Scientist: Which surface does this antibody Fv cover on its target, a DUF3303 domain-containing protein from Hyphomicrobiales?

Colleague: Mostly a helical face rich in arginine and glutamate, with an adjoining loop. Every structure and outcome here is computed, and none is measured.

Scientist: The target is: MRMMLKARFPMEPANRAIEAGRFGRIIEATIERLEPEATYFFTERGCRAALFIFDLTDQADIPIFAEPLFSELDAELEVQPVMNAEDLTKGLDAAFTS

The starting Fv is: VH: QVQLQESGPGLVKPSETLSLTCTVSGGSSISSGNSYGWIRQPPGKGLEWIGSIRLSGYTLYNPSLKSRVTISVDTSKNQFSLKMNSMTAADTAVYYCARSDLRYLDEDPTLPASYFDYWGQGTLVTVSS VL: QSALTQPPSVSGAPGQRVAISCTGSSAIMAYGVAVHWYQQLPRTAPKLLIYGNDKRPSGVPDRFSGSQSGTSASLVITGLQPEDEADYFCQSKDLILNALVFGTGTKVTVL

Folding the sequences together gives this model.
Amino acid sequence: MRMMLKARFPMEPANRAIEAGRFGRIIEATIERLEPEATYFFTERGCRAALFIFDLTDQADIPIFAEPLFSELDAELEVQPVMNAEDLTKGLDAAFTS
Amino acid sequence: QVQLQESGPGLVKPSETLSLTCTVSGGSSISSGNSYGWIRQPPGKGLEWIGSIRLSGYTLYNPSLKSRVTISVDTSKNQFSLKMNSMTAADTAVYYCARSDLRYLDEDPTLPASYFDYWGQGTLVTVSS
Amino acid sequence: QSALTQPPSVSGAPGQRVAISCTGSSAIMAYGVAVHWYQQLPRTAPKLLIYGNDKRPSGVPDRFSGSQSGTSASLVITGLQPEDEADYFCQSKDLILNALVFGTGTKVTVL
Repeated sequence: MRMMLKARFPMEPANRAIEAGRFGRIIEATIERLEPEATYFFTERGCRAALFIFDLTDQADIPIFAEPLFSELDAELEVQPVMNAEDLTKGLDAAFTS
Repeated sequence: QVQLQESGPGLVKPSETLSLTCTVSGGSSISSGNSYGWIRQPPGKGLEWIGSIRLSGYTLYNPSLKSRVTISVDTSKNQFSLKMNSMTAADTAVYYCARSDLRYLDEDPTLPASYFDYWGQGTLVTVSS
Repeated sequence: QSALTQPPSVSGAPGQRVAISCTGSSAIMAYGVAVHWYQQLPRTAPKLLIYGNDKRPSGVPDRFSGSQSGTSASLVITGLQPEDEADYFCQSKDLILNALVFGTGTKVTVL
């Protein structure tokens, strides 16, 4: 199932992790675990943020990728299903045939 | 003990397609816990990552090569392959296959595991008319 | 492609300490991404020497050590020995391109 993980990194924990050389490697490990089809970096409410679009096959994996971000970066996470244009078209086609 | 072995032609004509195969043996079969990569080294020069593939189909390519490279896996033969189109003299190099064990993420989820712990011996590919 | 810059060569006498830098020209190193190191003996395949900035695989002598700080990583060889004469490469990941990048390489010569 195509999912979005959006992470907002509070300023002080993020700055400390950058100074300690931990921020980049935690993000890198997250990317390795998620195998995302897309990754974006931006700012949100004055803080660093990242967005990952990835495939989730087992909901039990959510704590596995979330806990390092919570515990190491105090990250604020949003995890939810999303659709690309192909997914939306497929769903609309099915809705109009029923 | 994991072993990787490259096979394929040592000579390719300009504009032709290179096709290389890496056979994985000596313990672990090709598995979903690993990533498999291709790296090349022109004679007397440095290393260049070409791309990597996982059993899931998740594939990464060097952006400078992406338009002409395809990496694939055949689990029934314990092989993964490199196809590179439109070869030129600049592509003359030793080509290595290599493995990363991504299951180390389960031991420390804050440390990336995209490093190559096992390498093939390499195969020289010369692009010549 | 992102550049990881290393000195082309370093040299030392047996028993001395040599250090090899690996410096990113982009934001890759400023994020503190992991750096790995490989030793390539003459006419052989590269061999993993250091992973995760400072960790040694089984069988790598403790005279090899790695560190990372800000925009730079370092490989240090203490007690330099003749068998340490090789090429050394750092490797990291460009998070923007999602691509693996090798350093330019350093030849270590034992005098």

Numbering is sequential along each chain. Binder residues carry VH or VL, bare ones are the target's, and the template is the best design so far.

VH R54, in CDR-H2, forms a salt bridge with E35 and hydrogen-bonds to the E32 backbone. What does VH R54H do to the interaction?

Colleague: It loosens it greatly in the prediction, leaving no reliable pose. Histidine is shorter and mostly neutral, so it probably cannot replace either bond.

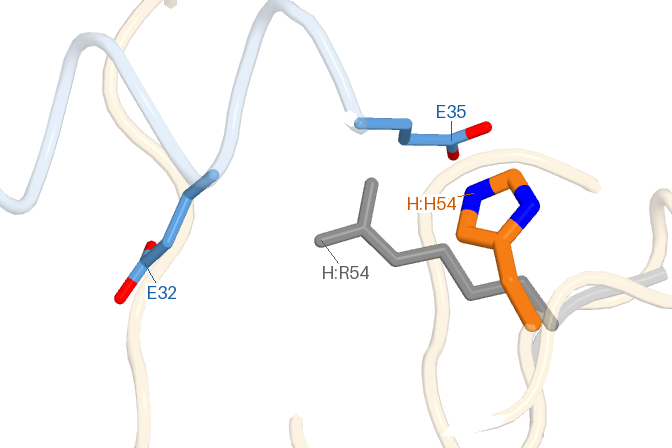
VH R54H overlaid on the template pose near E32 and E35, with the old side chain gray, the new one orange and target residues blue. Throughout, dashed lines are the polar contacts of just the one model drawn; the text counts only contacts that most of the models share.

Scientist: VL L95, in CDR-L3, rests against E28. Is VL L95A expected to increase affinity?

Colleague: No, a large decrease is expected, and the binding mode becomes uncertain. Alanine likely leaves a gap against the helix.

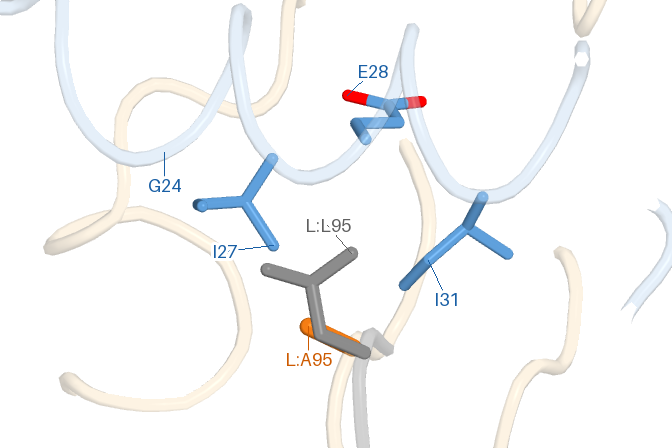
VL L95A overlaid on the template pose near G24, I27, E28 and I31.

Scientist: VH R54N + VL L95K replaces both that arginine at E35 and that leucine at E28. Does the mutant keep, gain or lose binding?

Colleague: It is likely to lose a great deal, with no dependable pose. Asparagine lacks the charge and lysine is less hydrophobic, but their effects cannot be separated.

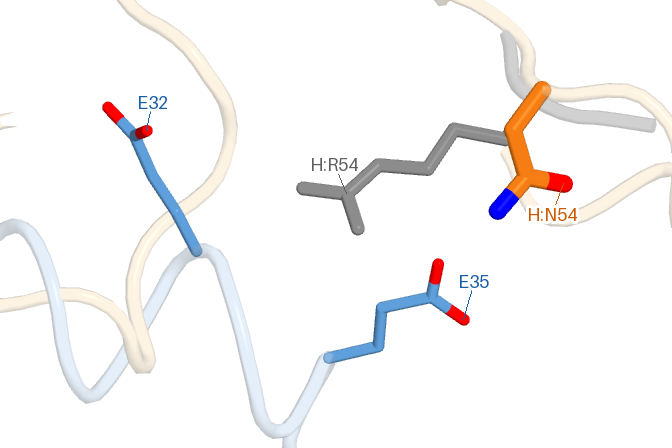
VH R54N overlaid on the template pose near E32 and E35.

Scientist: VL I28, in CDR-L1, has no steady target contact. Is VL I28F worse than the template?

Colleague: No, it is predicted to bind better, and becomes the template. The ring lies against G24, where the absence of a side chain plausibly leaves room for it.

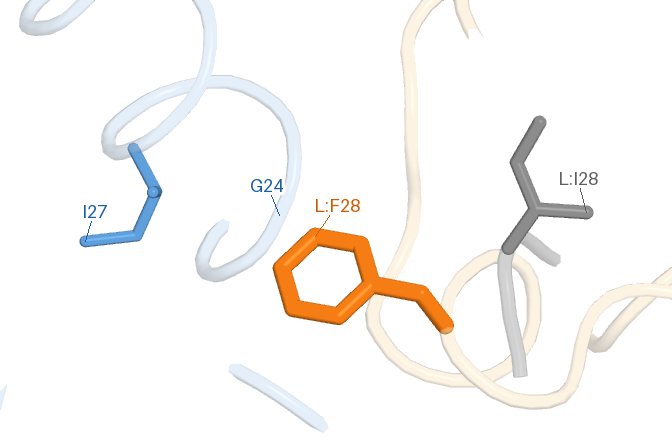
VL I28F near G24 and I27.

Scientist: VL G32, in the same loop, hydrogen-bonds to R25, backbone to backbone. Would VL G32S be worth keeping?

Colleague: No, predicted binding declines. Serine only grazes G24 and R25, and VL A34 loses its backbone bond to E28. The loop may need glycine's flexibility to sit close.

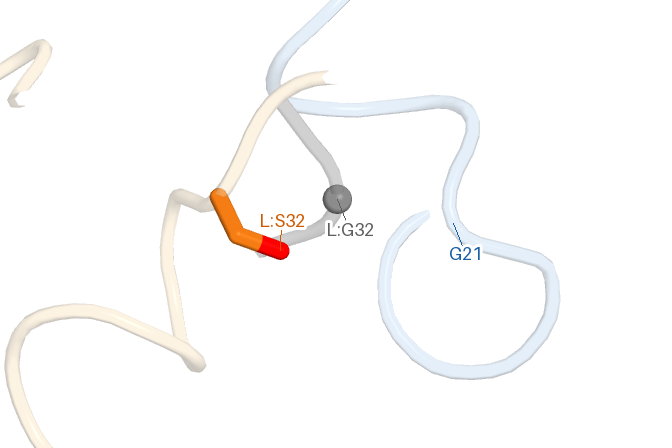
VL G32S near G21.

Scientist: VH A113, in CDR-H3, bonds to E32 through its backbone. VL Y31 contacts I18 and F23 and hydrogen-bonds to R48 and the G24 backbone. How does VH A113P + VL Y31N look?

Colleague: Very poor: modelled binding deteriorates and no convincing pose emerges. Proline has no backbone NH to donate and asparagine has no ring, so either could be responsible.

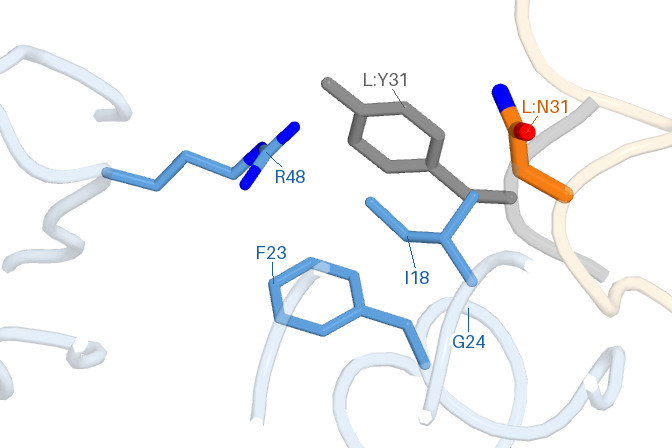
VL Y31N near I18, F23, G24 and R48.

Scientist: VL K93, in CDR-L3, leans on E28. What does VL K93H do to the interaction?

Colleague: Nothing notable is predicted, so the template stays. Histidine hydrogen-bonds to E28, as does VH S114, and VH R54 gains a salt bridge with E32. However, VH A113 and VH S114 lose their backbone bonds to E32, and VH P112 leaves E28. These shifts may cancel.

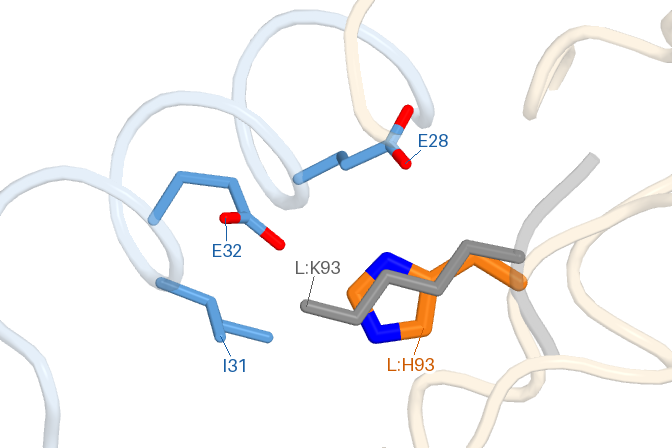
VL K93H near E28, I31 and E32.

Scientist: Back to the leucine against E28: is VL L95Y expected to increase affinity?

Colleague: No, a steep decrease is expected, without a trustworthy pose. Since alanine also fares badly, the site seems to need leucine's size and shape.

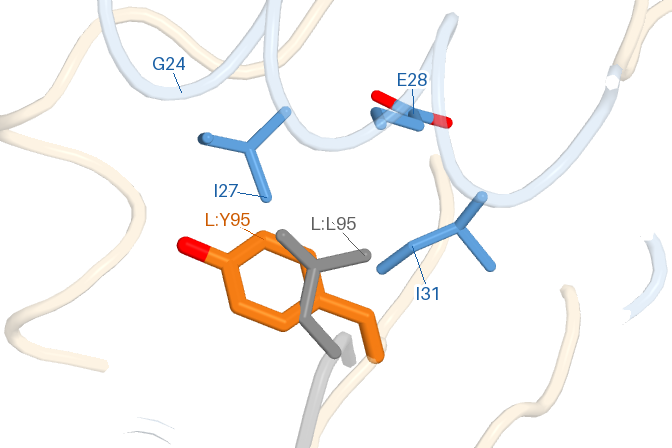
VL L95Y near G24, I27, E28 and I31.

Scientist: VH S114 bonds to E32 through backbone and side chain, while VL V33 brushes G24, R25 and E28. Does VH S114Y + VL V33Q keep, gain or lose binding?

Colleague: A heavy loss is likely, and the pose is unresolved. Both residues grow and may crowd the helix, though neither is tested alone.

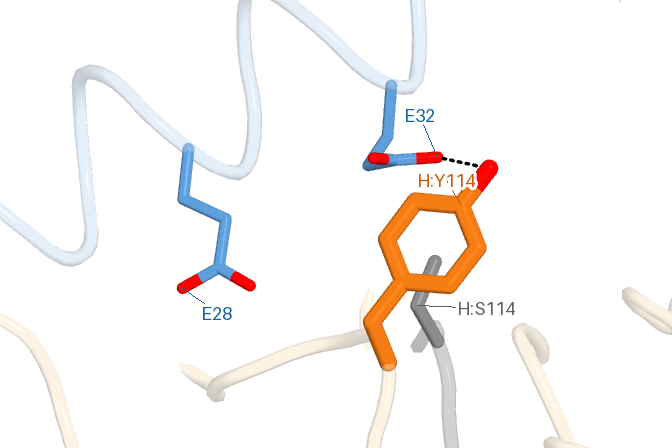
VH S114Y near E28 and E32.

Scientist: VH L111, in CDR-H3, skims R25 and A29, and VL N53, in CDR-L2, has no steady contact. Is VH L111E + VL N53D worse than the template?

Colleague: No, it is predicted to be better, and both changes enter the template. The glutamate forms salt bridges with R22 and R25, the aspartate pairs with R25, and VL G32 gains a backbone bond to R25. Matching this positive patch probably helps, though the credit cannot be divided.

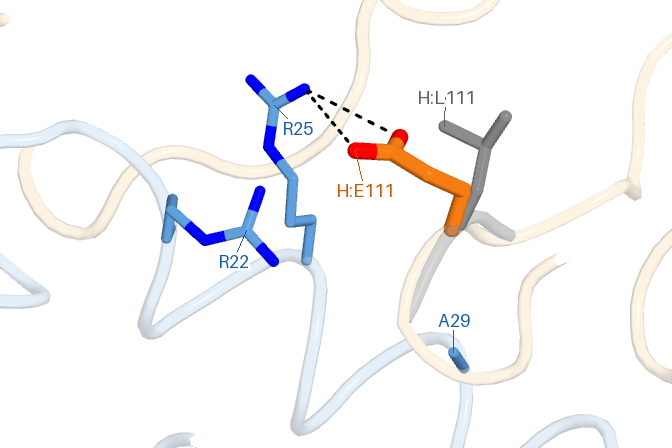
VH L111E near R22, R25 and A29.

Scientist: VH D106, in CDR-H3, forms a salt bridge with R33. Would VH D106S be worth keeping?

Colleague: No, computed binding declines. Serine hardly reaches R33, and the lost charge pairing is the likely cause.

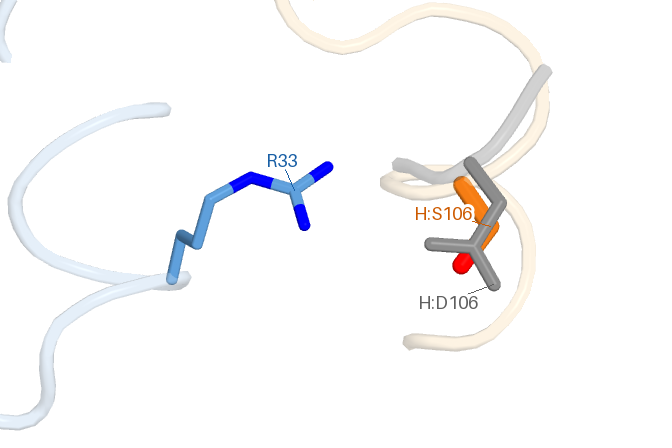
VH D106S near R33.

Scientist: VH S56, in CDR-H2, hydrogen-bonds to E35, and VL Y31 still meets I18, F23, G24 and R48. How does VH S56H + VL Y31D look?

Colleague: Very poor in the prediction, with no settled pose. Aspartate puts charge beside hydrophobic residues and histidine may be too bulky near E35; either might explain it.

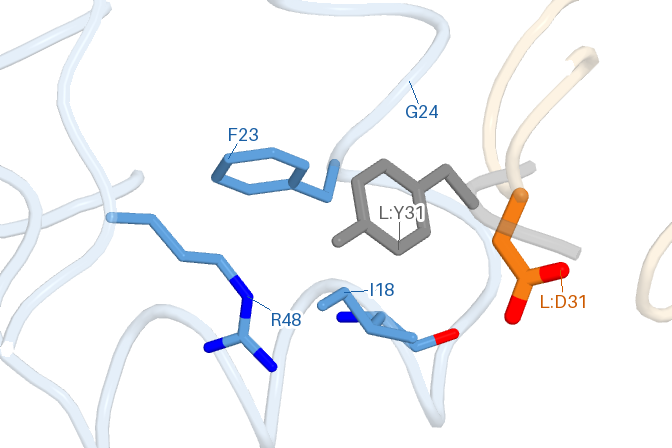
VL Y31D overlaid on the template pose near I18, F23, G24 and R48.

Scientist: VH Y58, in CDR-H2, lies against E35, and VH A113 has its backbone bond to E32. What does VH Y58S + VH A113D do to the interaction?

Colleague: It is predicted to loosen it sharply. The new serine hydrogen-bonds to E35, but VH S56 stops doing so. Aspartate keeps the backbone bond while placing a like charge near E32. Repulsion and the missing ring may both contribute.

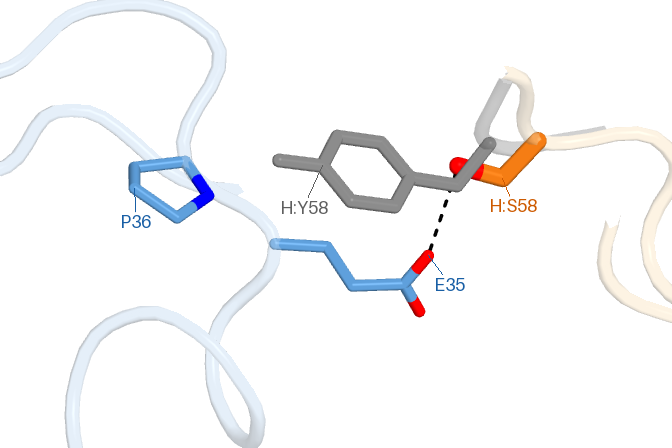
VH Y58S near E35 and P36.

Scientist: VL G52, in CDR-L2, has only a glancing contact with R25. Is VL G52V expected to increase affinity?

Colleague: No change is expected, and the template stands. Valine is just as marginal, while VH T110 loses contact with I26 and VH P112 with A29, apparently at little cost.

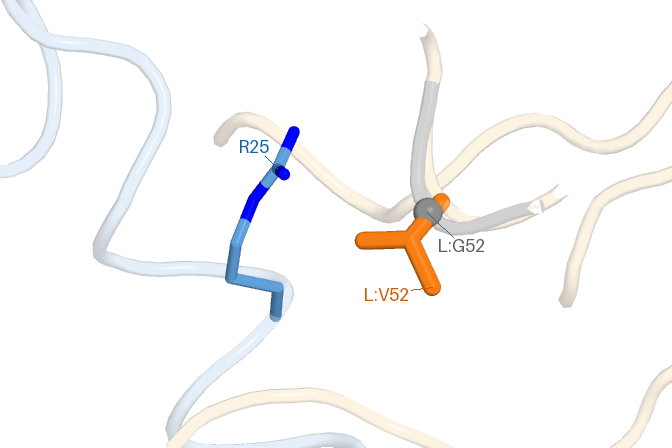
VL G52V near R25.

Scientist: VH T110, in CDR-H3, hydrogen-bonds to R22 and touches I26 and E72. Does VH T110K keep, gain or lose binding?

Colleague: It is likely to keep it, so threonine stays. Lysine retains only the E72 contact, where opposite charges might offset the losses.

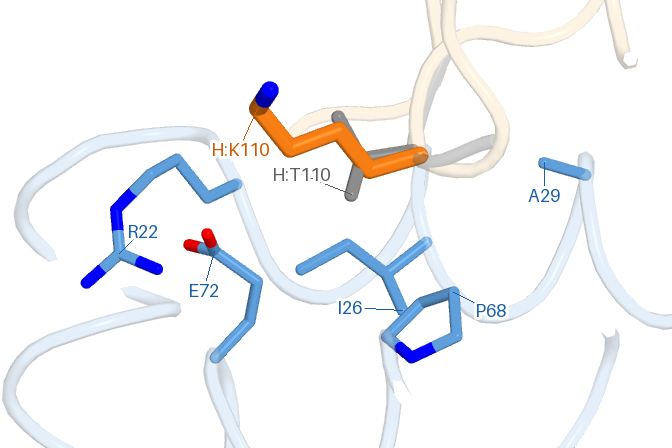
VH T110K near R22, I26, A29, P68 and E72.

Scientist: Take VH A113 alone, with its backbone bond to E32. Is VH A113E worse than the template?

Colleague: Yes, it is predicted to be worse. The bond survives, so the contacts do not explain the drop. An acid near E32 may be unwelcome, which also fits the aspartate mutant.

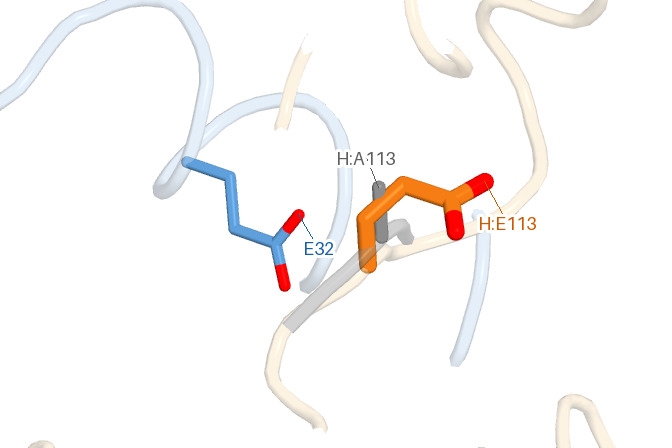
VH A113E near E32.

Scientist: VH P112 sits against R25, E28 and A29, and VL D53 pairs with R25. Would VH P112F + VL D53Q be worth keeping?

Colleague: No, predicted binding falls steeply. Phenylalanine meets A29 and E32, and glutamine offers R25 only a hydrogen bond. VH R54 and VL K93 gain salt bridges with E32, but VH A113 and VH S114 lose their backbone bonds to it, and VL G32 loses its bond to the R25 backbone. Altered loop shape and lost charge could both matter.

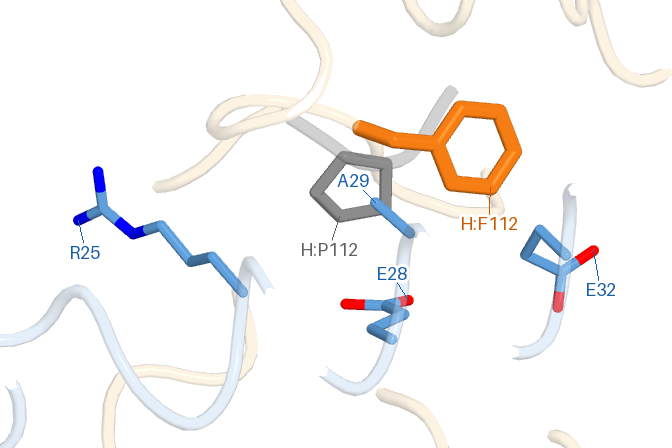
VH P112F near R25, E28, A29 and E32.

Scientist: VL Y31 contacts I18, F23, G24 and R48, and the VL A34 backbone bonds to E28. How does VL Y31F + VL A34L look?

Colleague: Very poor: modelled binding deteriorates badly. Phenylalanine keeps the other contacts but has no hydroxyl for R48, while leucine touches R25 and loses the E28 bond. Either loss could be the reason.

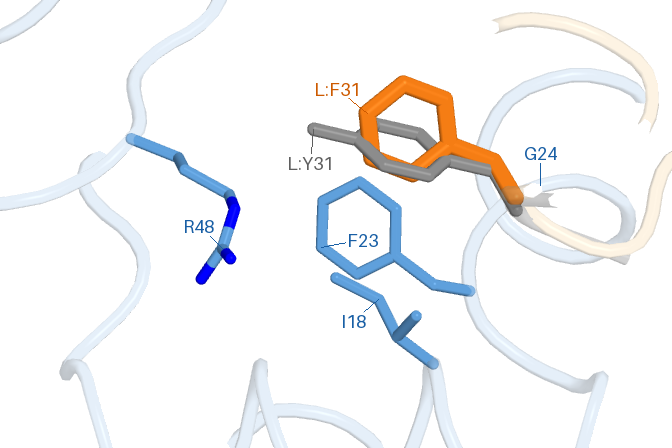
VL Y31F near I18, F23, G24 and R48.

Scientist: Which design is best overall?

Colleague: The one carrying VL I28F + VH L111E + VL N53D. It is predicted to bind far better than the start, with moderate confidence in the interface. The G24 contact of VL F28 is not evident in that final model, so its role is uncertain.

Its sequence is: VH: QVQLQESGPGLVKPSETLSLTCTVSGGSSISSGNSYGWIRQPPGKGLEWIGSIRLSGYTLYNPSLKSRVTISVDTSKNQFSLKMNSMTAADTAVYYCARSDLRYLDEDPTEPASYFDYWGQGTLVTVSS VL: QSALTQPPSVSGAPGQRVAISCTGSSAFMAYGVAVHWYQQLPRTAPKLLIYGDDKRPSGVPDRFSGSQSGTSASLVITGLQPEDEADYFCQSKDLILNALVFGTGTKVTVL

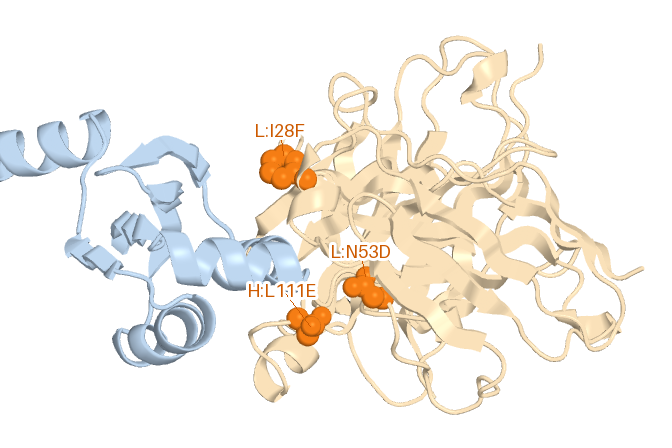
The final complex, with the target pale blue, the binder pale orange and side chains that differ from the start as orange spheres.

Scientist: So what does this target want from a binder?

Colleague: The predictions favor complementary charges: arginine at VH 54 for E35, aspartate at VH 106 for R33, and acids at VH 111 and VL 53, as a pair, for the R22 and R25 patch. They favor leucine at VL 95 against I27 and E28, phenylalanine at VL 28, and glycine at VL 32 for close backbone bonding.

Tyrosines at VL 31 and VH 58, proline at VH 112 and serines at VH 56 and VH 114 look worth preserving, though that evidence comes from paired changes. VL 52, VL 93 and VH 110 tolerate the replacements tried without predicted gain. The things to avoid are an acid at VH 113, broken salt bridges and, probably, extra bulk where the loops lie close to the helix.